# Side-chain replacements in a nanobody against a bacterial MmcQ-like protein

The target was an MmcQ-like protein from bacteria, and the nanobody (VHH) was modelled against a patch of its strands and adjoining loops.

Target sequence: MNLNKAKTFCRSLPGAIESVKWGEVLVFTVGEKMFACTDADGESNRISFKVEDERFLELSDRPGFVPAPYLARAKWVMIEDVKTVAEDEAKALLRRSYELVFAKLSKKMQREIGEQV

Starting nanobody sequence: QLQLVESGGGLVQPGGSLRLSCEASGFTSSKYDPGWYRQAPGKQRELVAFIVNGDILLTADSVKGRFTISRDNAKNTVYLQMNSLRPEDTAIYYCAADVGESGQFITYWGKGTPVTVSS

Backbone model:
């Protein structure tokens, strides 16, 4: 996977919005809730996202993965370099983060986002 | 009218404590992510602490373990508890609120409350 493809995939998810927050962090949101983030300046190939509570330790211990800085208590992990991860696996992880965040939105918001398709 | 009003700043000795408050008027309490920034003379404004997705606490490394952000939704008020204050914490502290609107978010700013840490 490369970072530009990862960003394009995040933007393609229903209702996803890309913005810059907290100085130079590129954030992807659904229903105003963050599901992925990376550096806005493009100086790295890292990306952070939410995982299931039961998978956090497994994924954090995987080579090339670490607990996400500042976000580990919320069960976020970071891929240190997306080029080390197969494209279909990186997409599955990002989609799962989106799904976890989407599932916590109100039912009204979930329906409204689904109708944008 | 959306408004953020900070209070609780002042002069304090090193090692002392202050509690900043930010009252948010006109905001729907569940529809914004609140936080604190600061700007020292001659420096860029920097993030101090922020609440994201309702429950994720972002805290700058320079204040981690000393500053705590909290929120009272019933009062629509955000707090910054500042302990073990140091001279380098001297700055104007700004309340901020990120509000999602029409496919992006907009940051609203308070006017700031000055904090001076000095002997």
């Amino acid at each position: 996977m490369n970072l530009n493809k990862a960003k394009t995939f995040c933007r393609s998810l229903p209702g996803a919005i890309e913005s810059v927050k907290w100085g130079e962090v590129l954030v992807f949101t659904v229903g105003e809730k963050m599901f992925a983030c990376t550096d806005a300046d493009g100086e790295s190939n890292r990306i952070s996202f939410k995982v299931e509570d039961e998978r956090f330790l497994e994924l954090s211990d995987r080579p090339g993965f670490v607990p996400a800085p500042y976000l580990a208590r919320a069960k976020w992990v970071m891929i240190e370099d997306v080029k080390t991860v197969a494209e279909d696996e990186a997409k599955a992880l990002l989609r799962r983060s989106y799904e976890l965040v989407f599932a916590k939105l109100s039912k009204k918001m979930q329906r409204e986002i689904g109708e944008q398709v | 009218q959306l408004q953020l009003v900070e209070s609780g700043g002042g002069l304090v000795q090193p090692g002392g404590s202050l509690r900043l408050s930010c009252e948010a008027s006109g905001f729907t309490s569940s529809k914004y992510d609140p936080g604190w920034y600061r700007q020292a003379p001659g420096k860029q404004r920097e993030l101090v602490a922020f609440i994201v997705n309702g429950d994720i606490l972002l805290t700058a490394d320079s204040v981690k373990g000393r500053f705590t952000i909290s929120r009272d939704n019933a009062k629509n008020t955000v707090y910054l508890q500042m302990n073990s204050l140091r001279p380098e914490d001297t700055a104007i502290y700004y309340c901020a609120a990120d509000v999602g609107e029409s496919g992006q978010f907009i940051t609203y700013w308070g006017k700031g409350t000055p904090v001076t840490v000095s002997s």

On the target, the site spanned strand residues I17 to K21, T29, K33, M34 and W76, and loop residues A16, W22, E32, Y70, L71 and A74. Every structure and binding outcome here was predicted by computer, and none was measured. Numbering is sequential along each chain and follows no antibody scheme.

In the starting nanobody, framework L47 and CDR2 residues F50, V52 and L58 gathered around target W22, while D33 in CDR1 and D98 in CDR3 formed salt bridges with target K21. Each variant was made from, and compared with, the best design so far, called the template.

## D98G/G100Y

The CDR3 pair D98G/G100Y made the nanobody far less likely to bind, by the model. Binder D98 had lain against target K21 and paired with its charge, while G100 had only grazed target E32. The variant could not be placed confidently, so its contacts were unknown. Losing the carboxylate was a plausible cause, but the bulky tyrosine may also have contributed. The starting design remained the template.

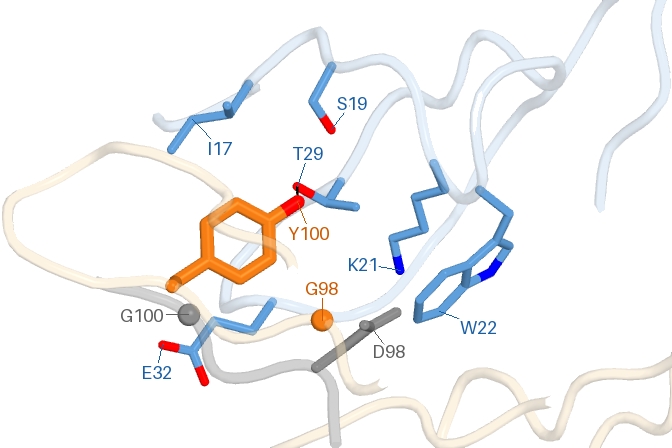
D98G/G100Y near target K21, W22 and E32, with old side chains in gray, new ones in orange and target residues in blue. These views use one predicted model apiece and draw its polar contacts as dashes; some don't hold up in repeat predictions, and the text doesn't count them.

## N53D/G100F

Combining N53D in CDR2 with G100F in CDR3 was expected to reduce affinity, and the pair was dropped. Binder N53 had rested on target K33 and M34 and hydrogen-bonded to the M34 backbone. Aspartate has a similar shape but is charged and lacks the amide's donor group, which may have spoiled that bond. No reliable pose emerged, and the phenylalanine's share could not be separated.

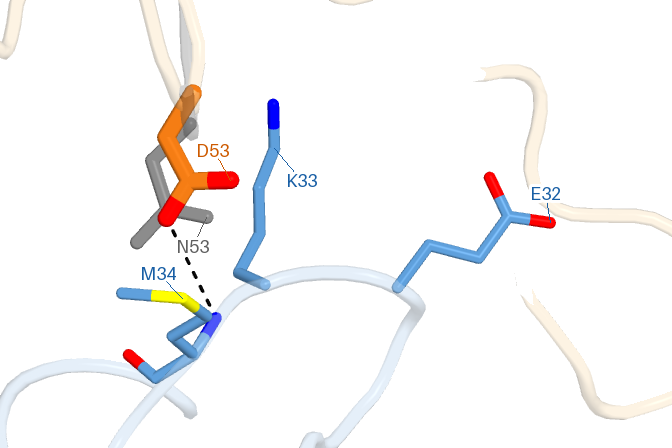
N53D beside target E32, K33 and M34.

## D98S/G100A

By the model, the D98S/G100A variant was less likely to bind, so the template stood. Serine is polar but cannot reproduce the salt bridge to target K21, and alanine added just a methyl group to a position near target E32. The missing charge seemed the likelier cause, although the replacements came together and the variant's placement was uncertain.

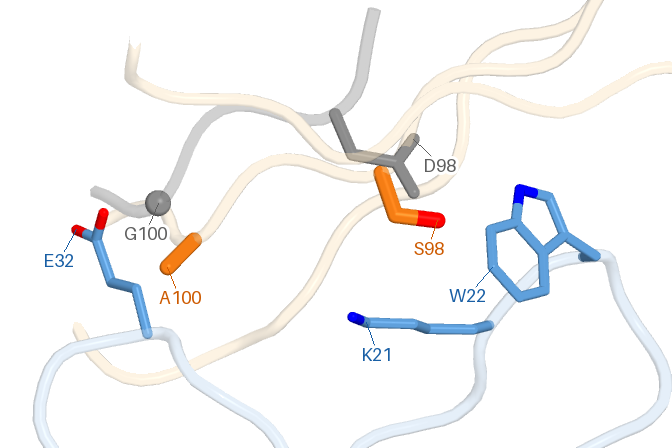
D98S/G100A with target K21, W22 and E32.

## F50K/T59L

A large drop in affinity was predicted for F50K/T59L, both in CDR2, and neither was kept. Binder F50 had pressed against target W22, whereas T59 had scarcely reached target Y70. The model found no convincing arrangement for the variant. Trading an aromatic ring for a charged lysine probably disrupted the nonpolar cluster around the tryptophan, though T59L could have added to the loss.

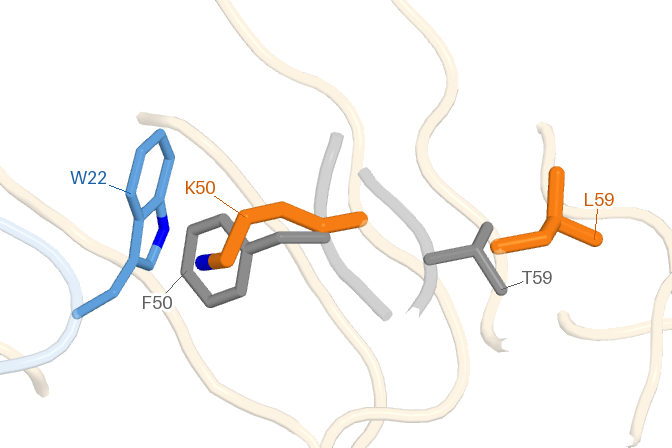
F50K/T59L shown with target W22.

## N53D/G100L

Pairing N53D with G100L left the nanobody less likely to bind, by the model, and the template was unchanged. Again there was no trustworthy pose. Aspartate had now accompanied a loss with two different partners, which cast suspicion on disturbing the contact between binder N53 and target M34. The leucine's own effect could not be read from this pair.

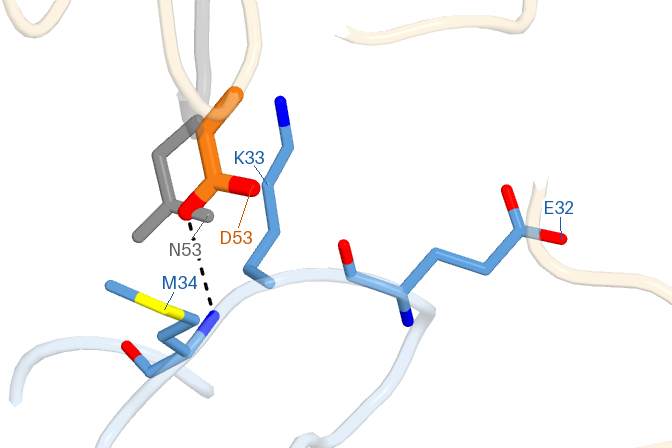
The N53D replacement among target E32, K33 and M34.

## V52W

The single CDR2 replacement V52W was expected to reduce affinity and was set aside. The binder's compact valine had touched both W22 and M34 of the target, while the tryptophan variant had no well-defined position. A large, rigid indole probably did not fit there, since extra hydrophobic surface helps only where there is room for it.

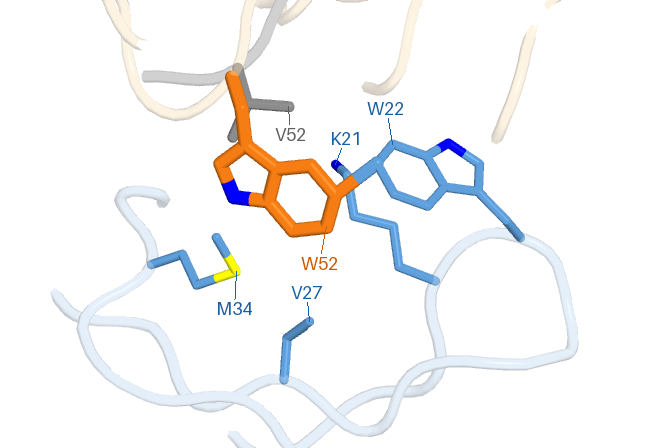
V52W with target K21, W22, V27 and M34.

## G100L

On its own, G100L made the nanobody more likely to bind, by the model. Where glycine had merely brushed target E32, leucine lay against target I17, T29 and E32, apparently covering surface that had gone unused. Binder L58 also gained contact with target Y70, and binder F105 with target V27. This variant became the template, and its result pointed to N53D as the harmful half of N53D/G100L.

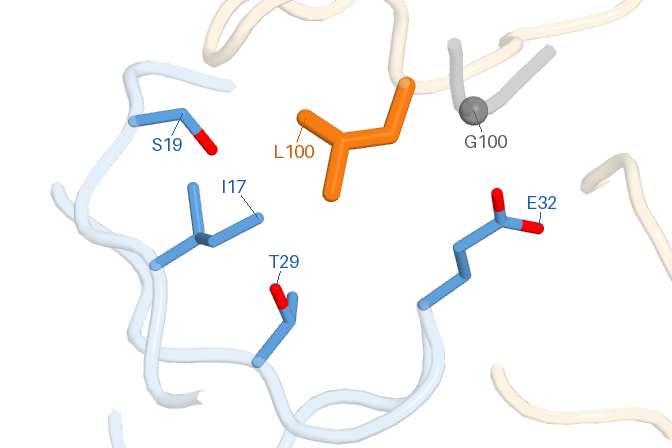
G100L near target I17, S19, T29 and E32.

## L58M

Predicted affinity was essentially unchanged by L58M in CDR2. Methionine touched target W22 and Y70 just as leucine had, so these similarly sized nonpolar side chains appeared to do the same job. The template kept its leucine.

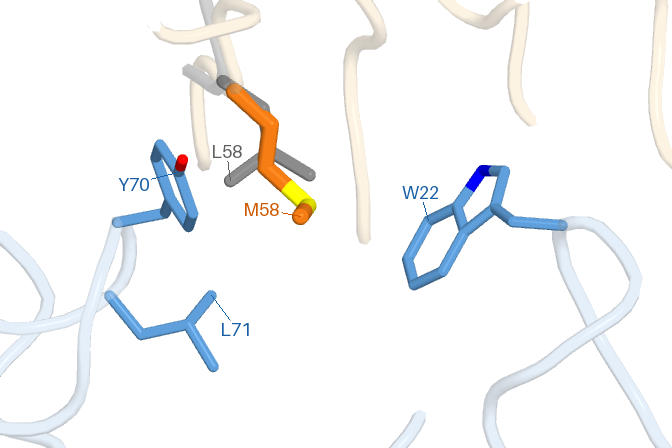
L58M beside target W22, Y70 and L71.

## K31N

With K31N in CDR1, the nanobody was about as likely to bind as before, by the model. Lysine had made only glancing contact with target E32 and M109, whereas asparagine settled against E32 and hydrogen-bonded to it. A new hydrogen bond can bring little net benefit when it displaces bonds to water, which may have happened here. The replacement was not carried forward.

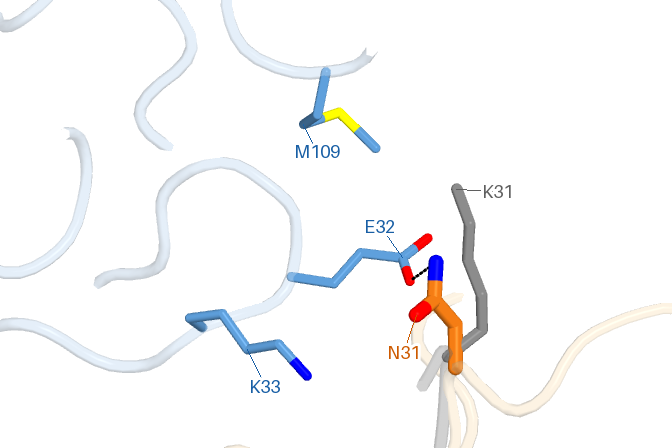
K31N with target E32, K33 and M109.

## N53V

N53V was expected to reduce affinity sharply, and asparagine stayed. The template's contacts with target K33 and M34 gave way to an uncertain pose. A valine side chain cannot hydrogen-bond to the M34 backbone at all. Together with the aspartate variants, this suggested that the position needed a neutral amide, and that similar size was not enough.

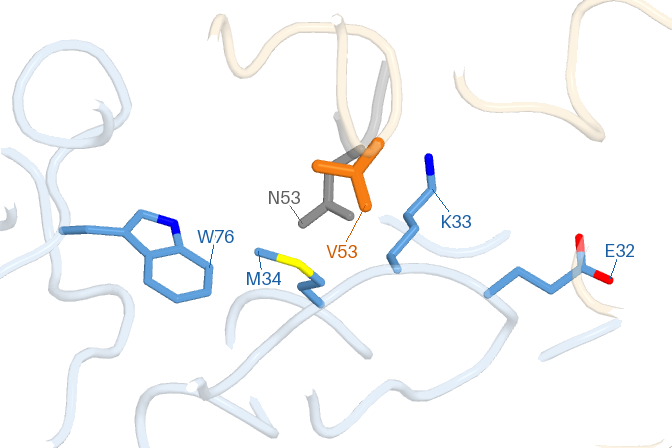
N53V near target E32, K33, M34 and W76.

## L100S

The model rated L100S less likely to bind, so leucine was retained. Serine still touched target E32 but no longer reached I17 or T29. This mirrored the comparison with glycine and supported the inference that leucine's value lay in extending a nonpolar side chain onto the target's strands.

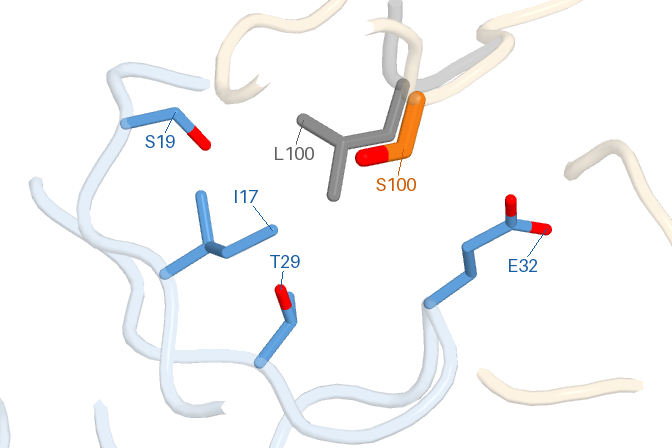
L100S shown with target I17, S19, T29 and E32.

## D98Q

Lower affinity was predicted for D98Q, which was not adopted. Glutamine lay against target K21 and hydrogen-bonded to both K21 and W22, but the salt bridge was gone, and binder F50 lost its contact with W22. Neutral hydrogen bonds apparently could not make up for a negative charge next to the lysine, in line with the earlier glycine and serine variants.

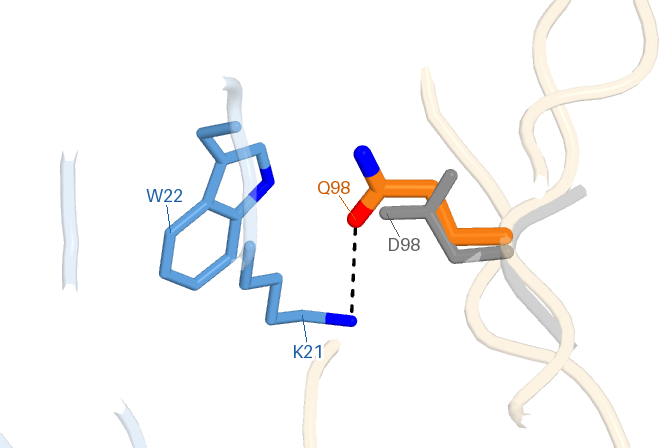
D98Q beside target K21 and W22.

## S30Y/D55G

S30Y in CDR1 and D55G in CDR2 together left expected affinity about where it was. The backbone of binder S30 had hydrogen-bonded to target K33, while tyrosine made no lasting contact, and neither residue at position 55 engaged the target steadily. Elsewhere, binder L58 picked up target L71. These small shifts may have offset one another or simply mattered little. The template stayed as it was.

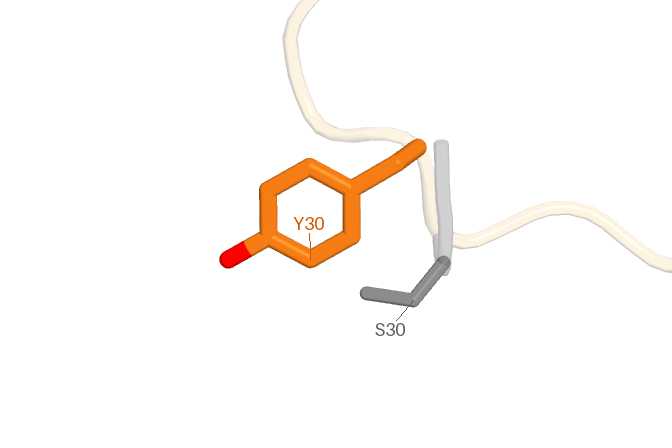
S30Y with the old binder laid onto the new pose and no target residue near enough to draw.

## F105I

The CDR3 replacement F105I made the nanobody much less likely to bind, by the model, and was discarded. Phenylalanine had spread across target S19, K21, V27 and T29, while isoleucine held only S19 and K21. The smaller footprint need not have been the cause. Isoleucine branches next to the backbone, and that shape may have sat poorly against the strand.

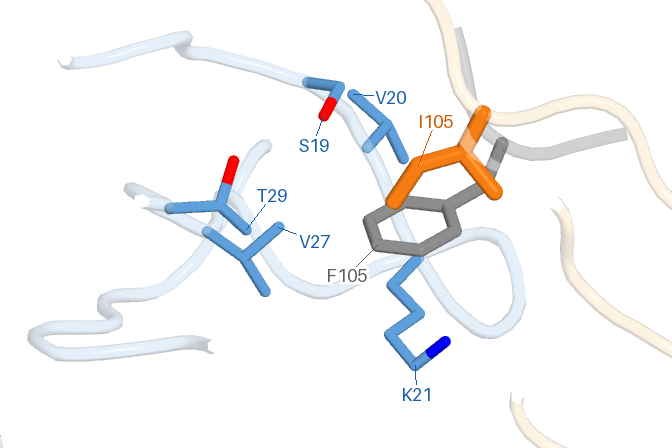
F105I with target S19, V20, K21, V27 and T29.

## F105M

At the same position, F105M was expected to enhance affinity, and it entered the template. Methionine also kept target S19 and K21 while giving up V27 and T29, and binder framework residue D61 gained packing against target Y70. The contacts at position 105 therefore did not explain why methionine and isoleucine fared so differently. Possibly an unbranched, flexible chain followed the surface more comfortably.

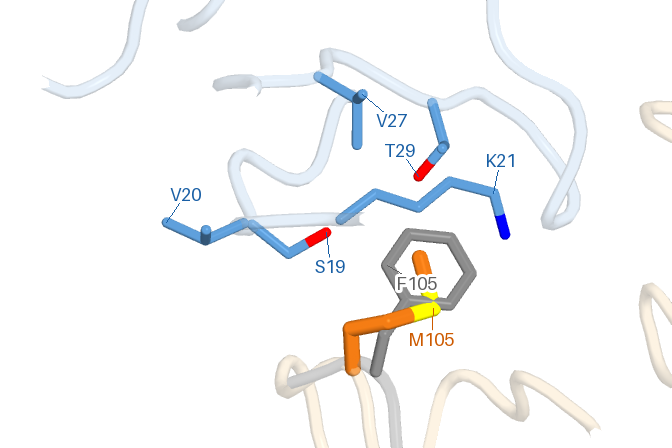
F105M near target S19, V20, K21, V27 and T29.

## G103R

By the model, G103R in CDR3 was more likely to bind, and it was carried forward. Glycine had only skimmed target I17, E18 and S19, whereas arginine leaned on I17. No salt bridge appeared, despite the nearby glutamate, so the benefit may have come from arginine's long aliphatic stem meeting the isoleucine.

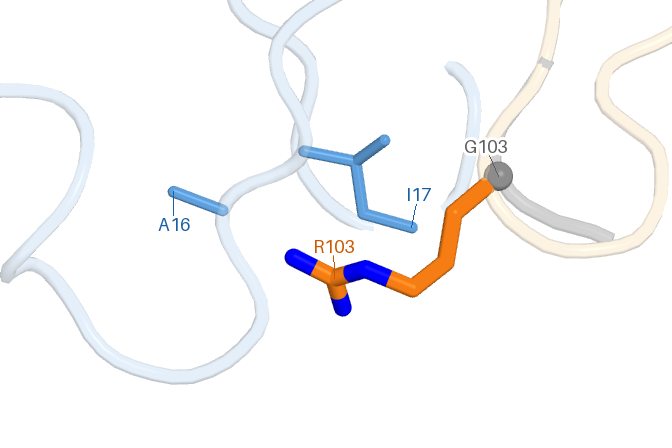
G103R beside target A16 and I17.

## F50D/R103K

F50D/R103K was expected to reduce affinity greatly, and the template held. Binder F50 had contacted target W22 and binder R103 had contacted target I17, but the variant yielded no dependable complex. Lysine preserves arginine's charge and much of its reach, whereas aspartate puts a short acid in place of an aromatic ring. F50D was thus the stronger suspect, echoing F50K/T59L, although position 50 was never changed alone.

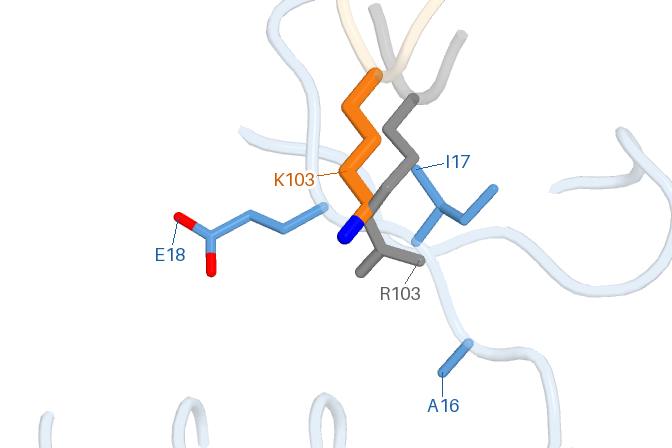
R103K with target A16, I17 and E18.

## L58S/D98E

Combining L58S in CDR2 with D98E in CDR3 was expected to enhance affinity, and both joined the template. Serine gave up leucine's contact with target W22 but stayed against Y70 and hydrogen-bonded to its backbone. Glutamate kept the packing and salt bridge with target K21 and, being one methylene longer, also touched W22 and hydrogen-bonded to its backbone.

Elsewhere, binder F50 gained target Y70 and L71, binder K31 exchanged packing against target E32 for a salt bridge, and binder D61 stopped packing against Y70. Either replacement, or the two together, could have produced the gain.

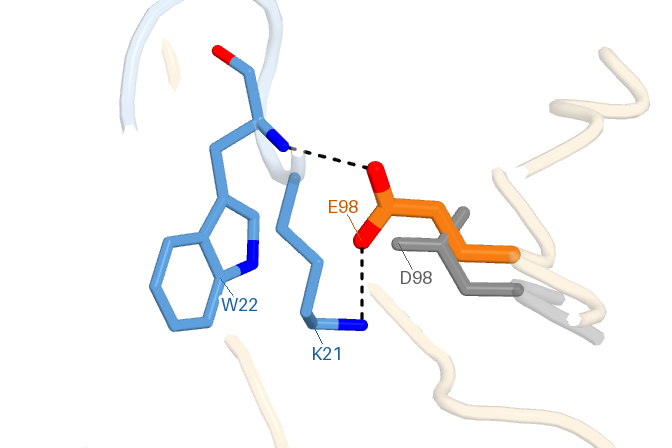
D98E shown with target K21 and W22.

## L58S/D98E/L100/R103/M105: the accumulated side chains

The best design of the series carried L58S/D98E/G100L/G103R/F105M. By the model, it was far more likely to bind than the starting nanobody, and its interface was predicted with confidence.

Final nanobody sequence: QLQLVESGGGLVQPGGSLRLSCEASGFTSSKYDPGWYRQAPGKQRELVAFIVNGDILSTADSVKGRFTISRDNAKNTVYLQMNSLRPEDTAIYYCAAEVLESRQMITYWGKGTPVTVSS

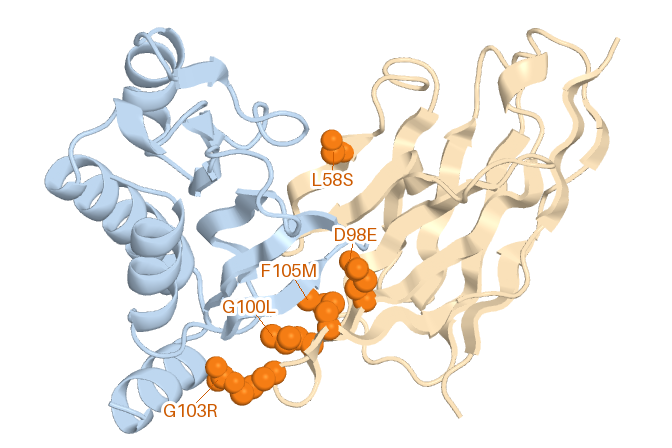
The whole final complex, with the target in pale blue, the binder in pale orange and side chains that differ from the start as orange spheres.

## What this target wanted from a binder

The predictions favored a binder organized around target K21 and W22. The lysine was met by acids at binder positions 33 and 98, with glutamate at 98 doing best in the company of S58, which bonded to the backbone of target Y70. The tryptophan was surrounded by the binder's nonpolar L47, aromatic F50 and compact V52. Nearby, binder N53 supplied an amide for the backbone of target M34, and binder I56 covered target A74.

Along the target's strands, the predictions favored CDR3 side chains with reach: leucine at 100 and arginine at 103 against target I17, and methionine at 105 against target S19, V20 and K21. The replacements tried at binder positions 30, 31 and 55 made little difference.

The changes to avoid, by the model, were removing the charge at 98, putting aspartate or valine at 53, tryptophan at 52 or isoleucine at 105, and leaving only glycine or serine at 100. A charged residue at 50 also looked unfavorable, though that evidence came only from paired replacements.